# Designing an Antibody Around a Helix-End Leucine

On this target, one leucine sits at the end of a helix, exposed enough for both chains of an antibody to rest against it. Nonpolar neighbors surround it, but arginines lie close by, so a binder has to satisfy grease and positive charge within a small area. The target is a DUF1659 domain-containing protein from Synergistales, and the binder is an antibody Fv, a paired heavy and light variable domain.

Target sequence: MAVYSPLKSSVVLRLNAGTDLNGKMIVRSVTMARIRPSVDATTLKASTDAIAPLLAYPVIAVEKVGTDTLEAA

Starting design, heavy then light chain: VH: EVQLQESGPGLVKPSETLSLTCTVSGFSLSDDGVSWVRQPPGKGLEWLGVMLPRDNPLYNSVFKSRLTISKDNSKNQVSLKLSSVTAADTAVYYCARLPFFDLALAYWGQGTLVTVSS VL: DIVLTQSPDSLAVSLGERATINCRASESKGLGFFQLVHWFQQKPGQPPKLLIYRLSDRASGIPDRFSGSGSRTDFTLTISSLQAEDVAVYYCHQISNGQFTFGGGTKVEIK

Co-folded model of the target and the binder:
């Protein structure tokens, strides 16, 4: 039986850095590498809310990004 | 290149206000915070407060009643004012960059000694 | 507020031997998942120098004999083979939850 095993995981915070001359939102990103792959959404939301005041721009999205390796049973 | 430099009077009389300026270059105060840290002679590091990029300072609760941090983006300056000083406020005062992308304090000023004495 | 307690207050280690410095946070809740815990080295007359940020990431130019680890409330700085230039005071620092704090420091000396 094959399973996926986490190889690496990160969290990317997407920030609203204002508006360009055409009225389009400028998006900047902060990446938190080497995170525990099993983090639950509630914990991640709470942790993001705790650090958001330290950032220059409002957080508009929180993305959990993972790479898994496929392993045979 | 990122640089921070503290400046201000080295001697302050008791009960008066300690006033320091951190002048920065190589980064924008609109993107990054500036943290103020002090060290009394022979003692450990004490965090005083931080000016965050959205003009929102945070203060150590111990000092909050006496402490004001402000910034002037046009001059690349962050100011620290500590009122009603005593001899216990004698310390080396540092400012340090708090970058938004990793929140790591890799860049510090050289520090400035402020002595509170009559 | 999160209190950081360092242990030991001082330690003496022979050249080439391992030095281990501990930092314990009074709670894990305020640190959150990202655990923004940093380690600094300070020599007399100098500003603090960043060694490790966010638990285990080595700052630029820092030798690989310095490593950081930990989880929840217990954090460790390890110097795998102490060198003469490593004689200094070491501080842990956290920047979570709107109240930044430092540990009390650990003085490292040559035995």
């Amino acid at each position: 039986m094959a399973v996926y095993s986490p190889l690496k995981s990160s969290v990317v915070l997407r920030l609203n850095a204002g508006t360009d001359l055409n009225g389009k939102m400028i998006v900047r990103s902060v990446t938190m590498a080497r995170i525990r792959p099993s983090v639950d959404a509630t914990t991640l939301k709470a942790s993001t809310d705790a650090i958001a005041p330290l950032l220059a721009y409002p957080v508009i999205a929180v993305e959990k990004v993972g790479t898994d390796t496929l392993e045979a049973a | 290149e990122v640089q921070l430099q503290e400046s201000g009077p080295g001697l302050v009389k008791p009960s008066e206000t300690l006033s320091l300026t951190c002048t920065v270059s190589g980064f924008s105060l609109s993107d990054d915070g500036v943290s103020w840290v002090r060290q009394p002679p022979g003692k450990g590091l004490e965090w005083l407060g931080v000016m965050l990029p959205r003009d929102n300072p945070l203060y150590n609760s111990v000092f909050k009643s006496r402490l004001t941090i402000s910034k002037d983006n046009s001059k690349n300056q962050v100011s620290l004012k500590l009122s009603s000083v005593t001899a216990a406020d004698t310390a080396v005062y540092y400012c340090a960059r708090l970058p938004f992308f990793d929140l790591a304090l890799a860049y510090w000023g050289q520090g400035t000694l402020v002595t509170v004495s009559s | 507020d999160i209190v950081l307690t360092q242990s030991p207050d001082s330690l003496a280690v022979s050249l080439g031997e391992r030095a281990t410095i501990n930092c314990r946070a009074s709670e894990s809740k305020g640190l959150g998942f990202f655990q923004l815990v940093h380690w600094f080295q300070q020599k007399p007359g100098q500003p603090p120098k960043l060694l490790i940020y966010r638990l285990s990431d080595r700052a630029s130019g820092i030798p690989d004999r310095f490593s950081g680890s930990g989880s929840r409330t217990d954090f460790t700085l390890t110097i795998s083979s102490l060198q003469a230039e490593d004689v200094a005071v070491y501080y842990c620092h956290q920047i979570s939850n709107g109240q930044f704090t430092f540990g009390g420091g650990t003085k490292v000396e040559i035995k």

Residues are numbered sequentially along each chain. Every structure and every outcome here was computed from modeled complexes; nothing was measured.

The leucine is target L54. In the starting model, heavy L52, heavy L103 and light F100 all lay against it. Heavy F100 covered a strand bearing L15, R28 and V30, while heavy D31 formed a salt bridge with R28 and a hydrogen bond with Y57. Light F33 and F34 sat side by side in CDR-L1, over a mostly nonpolar surface that runs from V11 to I51. Light D57 paired with R34. Each design below was compared with the incumbent, meaning the best design up to that point, which at first was the starting design.

## The helix-end leucine and the R28 strand

The first design carried the heavy-chain swap L52D. L52 sits in CDR-H2, and its side chain rested on target L54, leucine against leucine. With aspartate there, the design was a poorer predicted binder, and the incumbent stayed. D52 lost its hold on L54 and made only slight contact with P53. The likely reason is polarity: a charged carboxylate gains little from a nonpolar leucine.

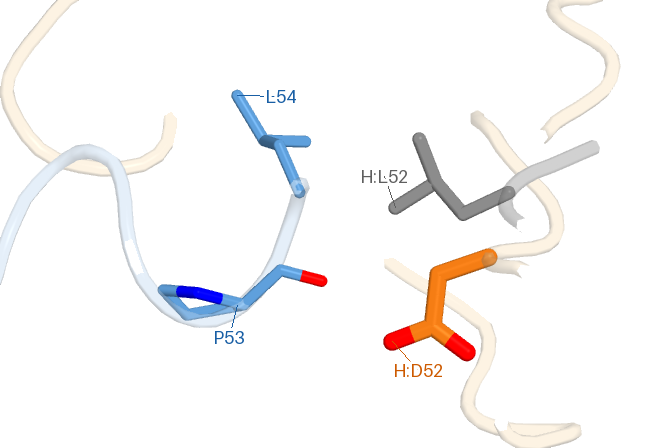
Heavy L52D beside target P53 and L54, with the old side chain in gray, the new one in orange and the target's residues in blue. These views use one predicted model apiece and draw its polar contacts as dashes; the text goes by what most predictions agree on, which may be fewer bonds.

Next came heavy F100W, in CDR-H3. F100 lay across target L15, R28 and V30. The tryptophan version was a better predicted binder and became the incumbent, so W100 was carried forward. W100 kept all of those contacts and also reached Y57. Tryptophan is larger than phenylalanine and still aromatic, which probably let it cover more of this mixed surface.

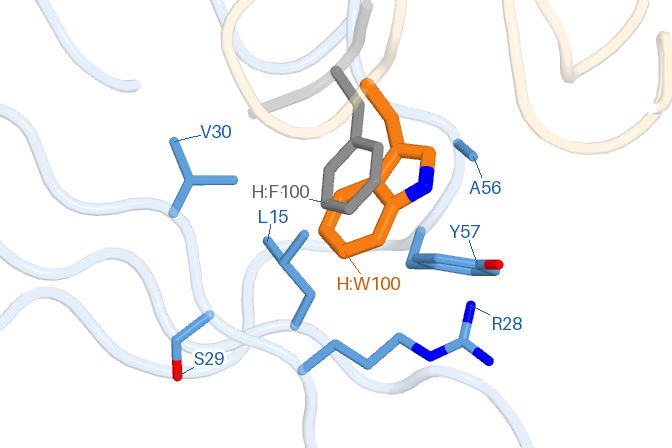
Heavy F100W near target L15, R28, S29, V30, A56 and Y57.

## The light-chain aromatics and the arginine loop

Light F34S altered CDR-L1. F34 was buried among target V11, M32, L44, S47 and I51, a largely nonpolar group. The serine design came out behind in the prediction, and F34 was kept. S34 held no lasting contact with the target. Neighboring F33 shifted toward V11 and M32, but lost R36, V39 and its backbone hydrogen bond to S47. Serine is probably too small and too polar to fill the space left by the ring.

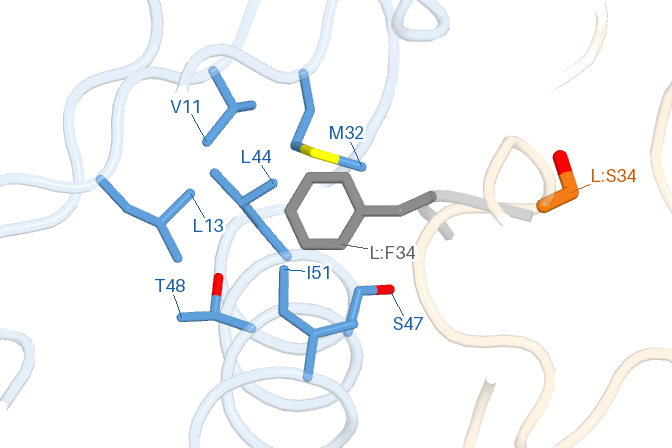
Light F34S near target V11, L13, M32, L44, S47, T48 and I51.

The swap light D57P moved to CDR-L2, where D57 formed a salt bridge with target R34. Proline was computed to be unfavorable here, so the incumbent held. P57 made no lasting contact with the target, and heavy R54 also lost its packing against A56. Proline's side chain has neither charge nor hydrogen-bonding ability, so it could offer R34 nothing in place of the aspartate.

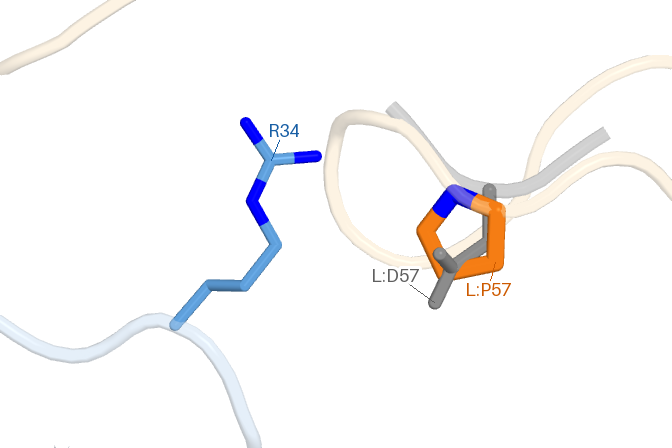
Light D57P beside target R34.

Light R54K kept the positive charge but changed the group that carries it. R54, also in CDR-L2, packed against target M32, and its side chain hydrogen-bonded to the backbone of A33, even though the like-charged R34 was near. The lysine design was a poorer predicted binder and was not adopted. K54 only grazed T31 and M32, and the hydrogen bond to A33 was gone. Charge alone evidently did not replace arginine's larger, flat hydrogen-bonding group, at least in the model.

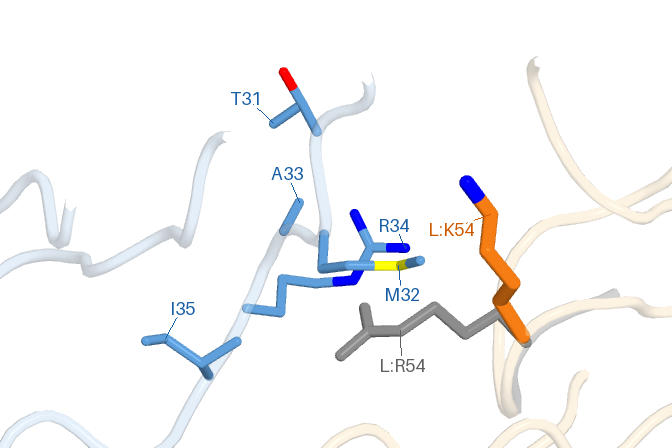
Light R54K near target T31, M32, A33, R34 and I35.

Light F33H came next. F33 lay over target I35, R36, V39 and L44, while its backbone hydrogen-bonded to S47. With histidine, the design fell behind in the prediction, and F33 remained. H33 kept most of this, including the backbone bond, but lost L44. Nearby, light R54 exchanged its hydrogen bond to the backbone of A33 for one to T31. Histidine is aromatic but more polar than phenylalanine, which may suit the nonpolar residues here less well.

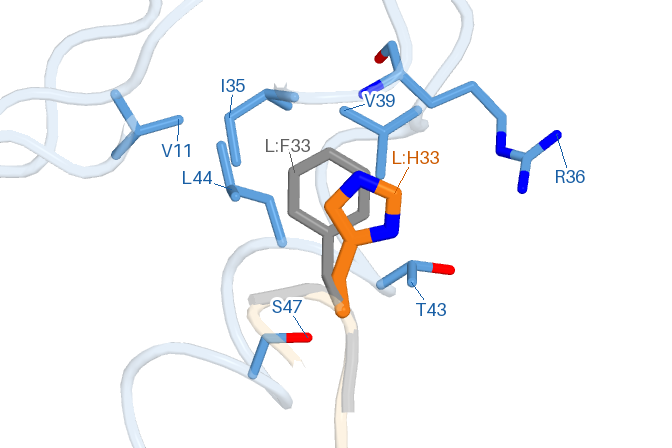
Light F33H near target V11, I35, R36, V39, T43, L44 and S47.

Light F34V returned to the neighboring ring, which still packed against target V11, M32, L44, S47 and I51. This time the side chain stayed nonpolar but became much smaller. The design was a far poorer predicted binder, a large drop, and the incumbent was unchanged. V34 held on to I51 alone, and light R54 lost its hydrogen bond to the backbone of A33. Lost size is the likely cause. The contacts do not explain why valine fared so badly when serine, which touched even less, did not suffer a drop described as large.

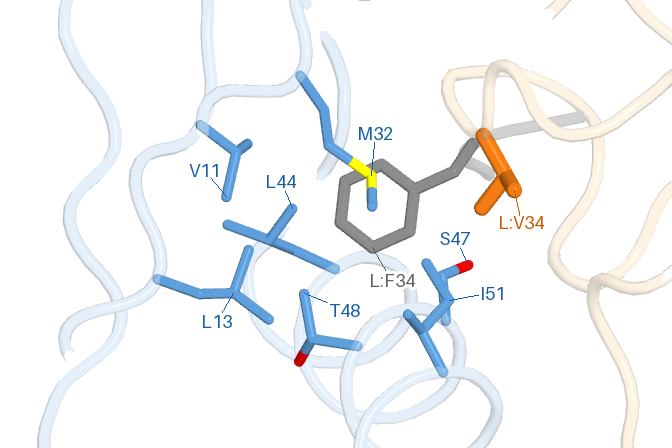
Light F34V near target V11, L13, M32, L44, S47, T48 and I51.

## R34 and the loop edges

Light D57E lengthened the acid that bridged to target R34 by one carbon while keeping its charge. The outcome was level with the incumbent in the prediction, and D57 was retained. E57 preserved the salt bridge and also lay along the R34 side chain. The two acids seem interchangeable here, and the extra contact brought no clear predicted gain.

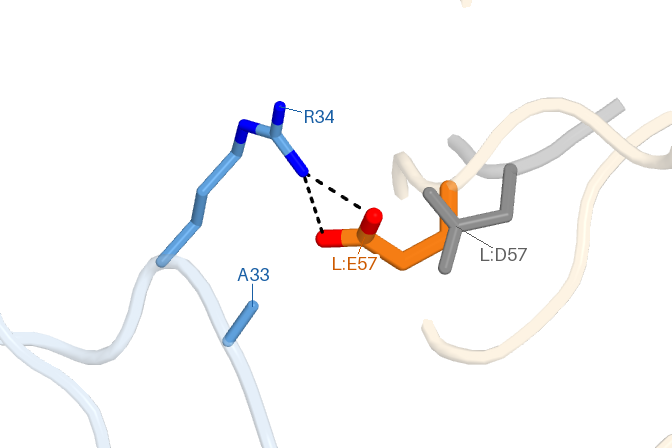
Light D57E beside target A33 and R34.

Light S96D placed a negative charge in CDR-L3, at a position where S96 had no lasting contact with the target. It was computed to be unfavorable, and the serine stayed. D96 did not touch the target either. Elsewhere, heavy L103 gained I51, while light F33 lost R36 and its backbone bond to S47. The swap may have acted indirectly, through those shifts, but the contacts do not settle how.

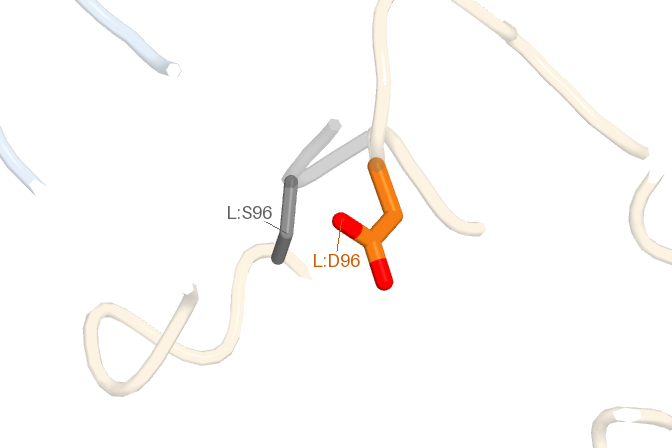
Light S96D, with no target residue close enough to be drawn.

Light G30L added a bulky nonpolar side chain to CDR-L1, where G30 made no lasting contact with the target. The design was about even with the incumbent in the prediction, so the glycine was kept. L30 gained no lasting contact of its own. A greasy side chain can help only where it finds a surface to cover, and this one apparently did not.

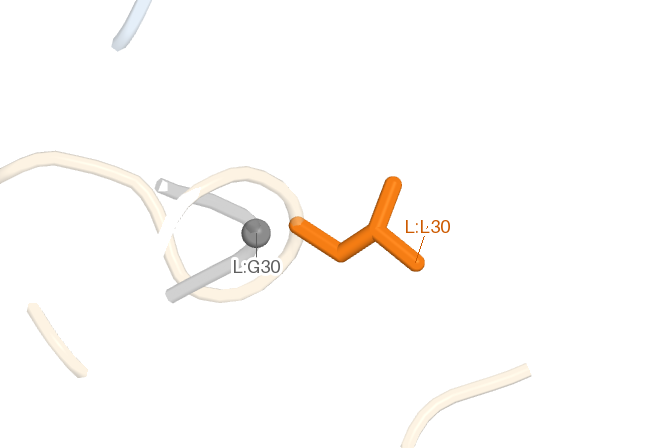
Light G30L, with no target residue close enough to be drawn.

Heavy L58I exchanged one branched nonpolar residue for another of the same size. L58, in CDR-H2, only brushed target L54. The isoleucine design was much the same in the prediction, and L58 stayed. I58 lost even that light touch. The original contact was probably too slight for its loss to matter.

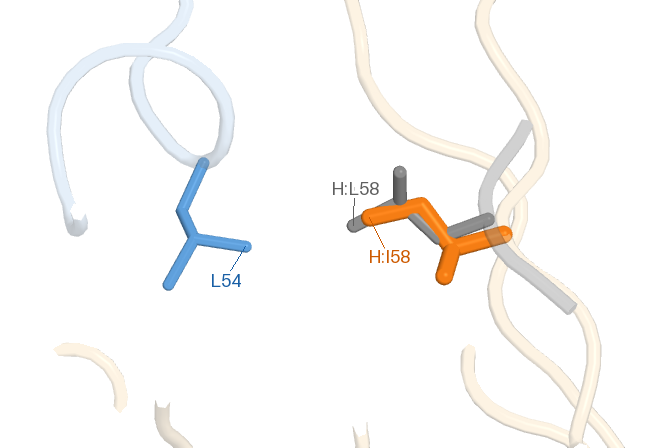
Heavy L58I beside target L54.

Light G32K put a long, positively charged side chain in CDR-L1, directly before F33 and F34. G32 had made only a glancing contact with target S47. This design was a poorer predicted binder, and the glycine was kept. K32 found no lasting contact, and its neighbors moved: F33 lost R36 and its backbone bond to S47, and light R54 lost its hydrogen bond to the backbone of A33. F34 gained I35 and T48. A bulky, charged group in place of the smallest residue may have disturbed the loop.

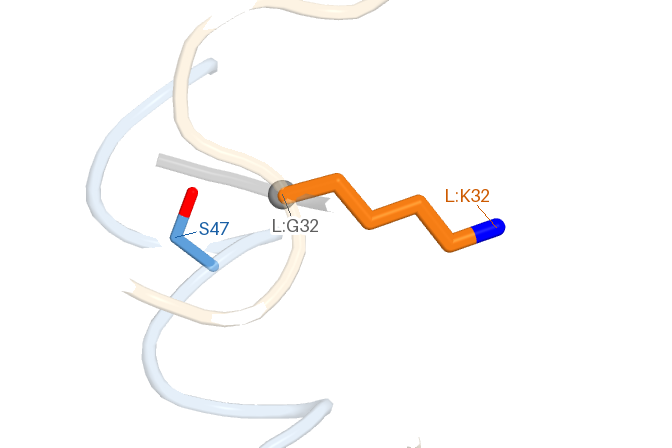
Light G32K beside target S47.

Heavy P57A affected a CDR-H2 residue, P57, that had no lasting contact with the target. The predicted outcome was effectively unchanged, and the proline remained. A57 touched nothing lasting either. With no direct contact before or after, a near-neutral result is unsurprising.

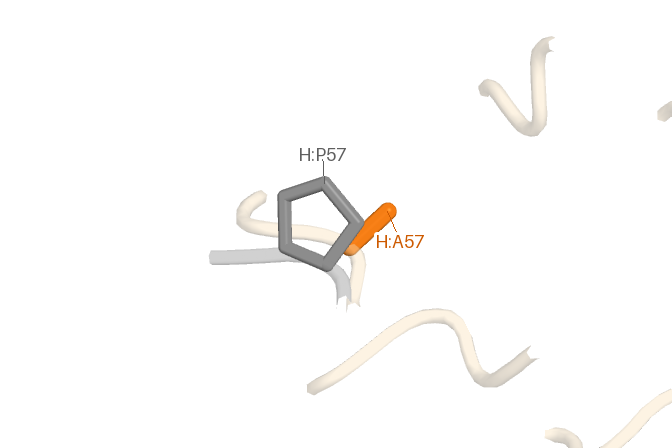
Heavy P57A, with no target residue close enough to be drawn.

Light D57S came back to the partner of target R34, this time removing the charge and leaving a small hydroxyl. The design matched the incumbent closely in the prediction, and D57 was again kept. S57 replaced the salt bridge with a hydrogen bond to R34. Taken with the glutamate and proline versions, this suggests that a polar partner for R34 matters more here than a full negative charge.

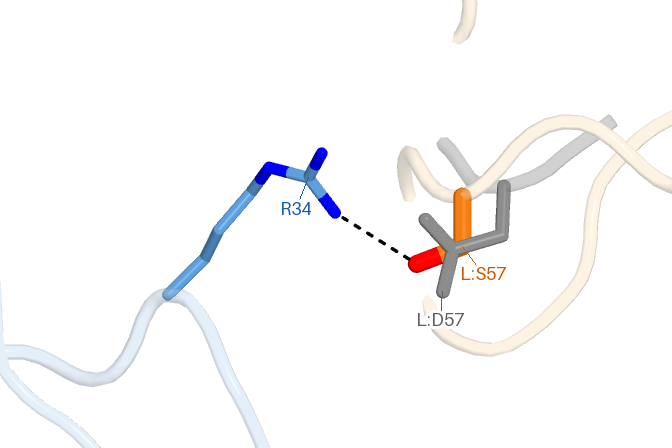
Light D57S beside target R34.

## F33 and the heavy-chain flanks

Light F33L exchanged the ring that covered target I35, R36, V39 and L44 for a smaller, branched nonpolar side chain. This design came out ahead in the prediction, and L33 joined W100 in the new incumbent. L33 kept I35, V39, L44 and the backbone bond to S47, giving up only R36, while F34 exchanged L44 for I35. Because histidine fell behind and leucine moved ahead, nonpolar character seems to count for more here than aromaticity.

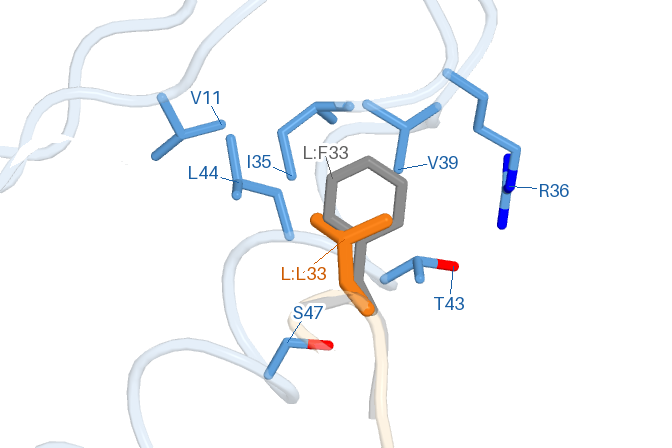
Light F33L near target V11, I35, R36, V39, T43, L44 and S47.

Heavy N56K brought a positive charge to CDR-H2, where N56 lightly touched target P53. It was about equal to the incumbent in the prediction, so N56 stayed. K56 held no lasting contact, though heavy L52 picked up P53. Losing such a faint contact probably cost little.

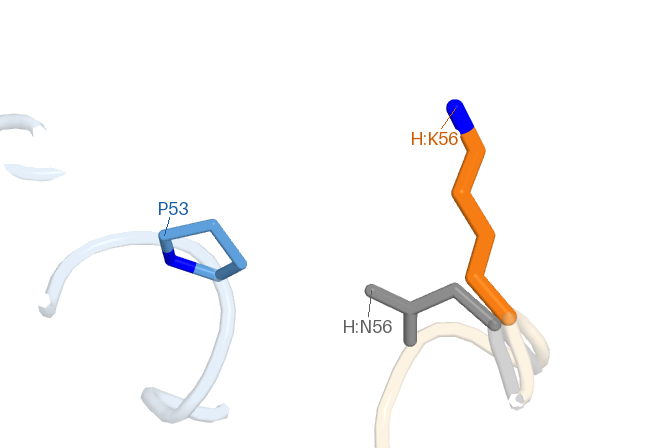
Heavy N56K beside target P53.

Heavy F101D changed the residue next to W100 in CDR-H3. F101 made only slight contact with target V30. The aspartate design was a poorer predicted binder, and F101 was kept. D101 touched V30 just as lightly, so the contacts do not explain the loss. A negative charge beside a nonpolar valine is one possible reason.

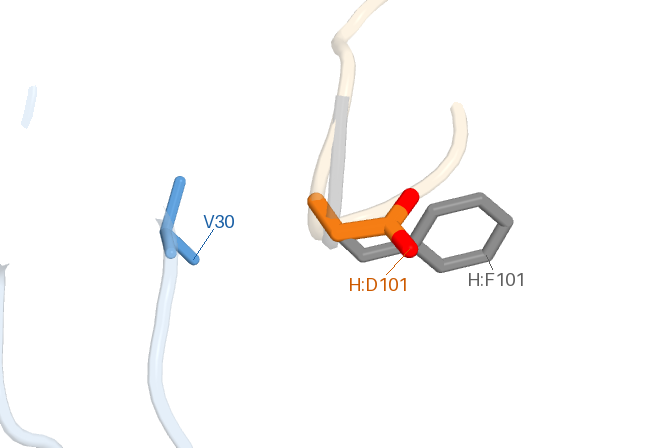
Heavy F101D beside target V30.

## The final interface

The best design carried heavy F100W and light F33L, and was a far better predicted binder than the starting design. Its modeled interface is only moderately confident, and whether it binds in reality is unknown.

Final design, heavy then light chain: VH: EVQLQESGPGLVKPSETLSLTCTVSGFSLSDDGVSWVRQPPGKGLEWLGVMLPRDNPLYNSVFKSRLTISKDNSKNQVSLKLSSVTAADTAVYYCARLPWFDLALAYWGQGTLVTVSS VL: DIVLTQSPDSLAVSLGERATINCRASESKGLGLFQLVHWFQQKPGQPPKLLIYRLSDRASGIPDRFSGSGSRTDFTLTISSLQAEDVAVYYCHQISNGQFTFGGGTKVEIK

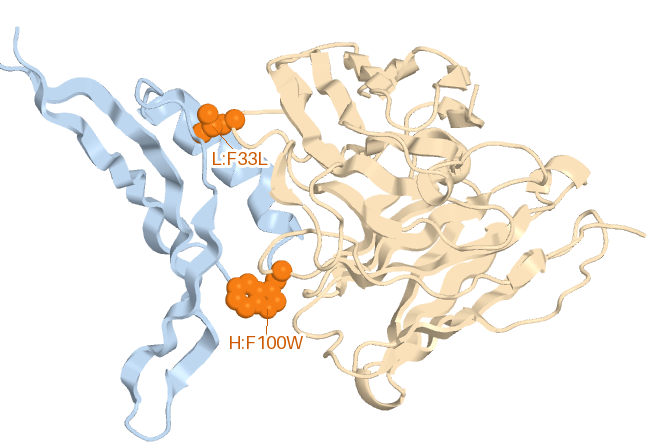
The whole final complex, with the target in pale blue, the binder in pale orange and the side chains that differ from the start as orange spheres.

## What this target wants from a binder

Around L54, the predictions favor nonpolar side chains. At heavy 52, leucine was preferred to aspartate. Heavy L103 and light F100 rest on the same leucine, but neither was varied, so their importance is inferred from the model alone.

Over L15, R28, V30 and Y57, a large aromatic at heavy 100 is favored, with tryptophan ahead of phenylalanine. Next door, at heavy 101, aspartate is best avoided, though the reason is unclear.

The light-chain pair asks for two different things. Position 34 favors the full size of phenylalanine, since both serine and valine fell behind. Position 33 favors a nonpolar side chain that need not be aromatic: leucine led, phenylalanine followed and histidine trailed phenylalanine.

Facing R34, light 57 should be able to form a salt bridge or hydrogen bond. Aspartate, glutamate and serine were roughly equal, while proline was worse. At light 54, the predictions favor arginine over lysine, probably for its hydrogen bond to the backbone of A33.

Away from direct contact, caution still pays. Lysine at light 32 and aspartate at light 96 were both unfavorable, and both came with changes around F33. The swaps tried at light 30 and heavy 56, 57 and 58 made little predicted difference, which makes those positions more tolerant, but not obvious places to look for gains.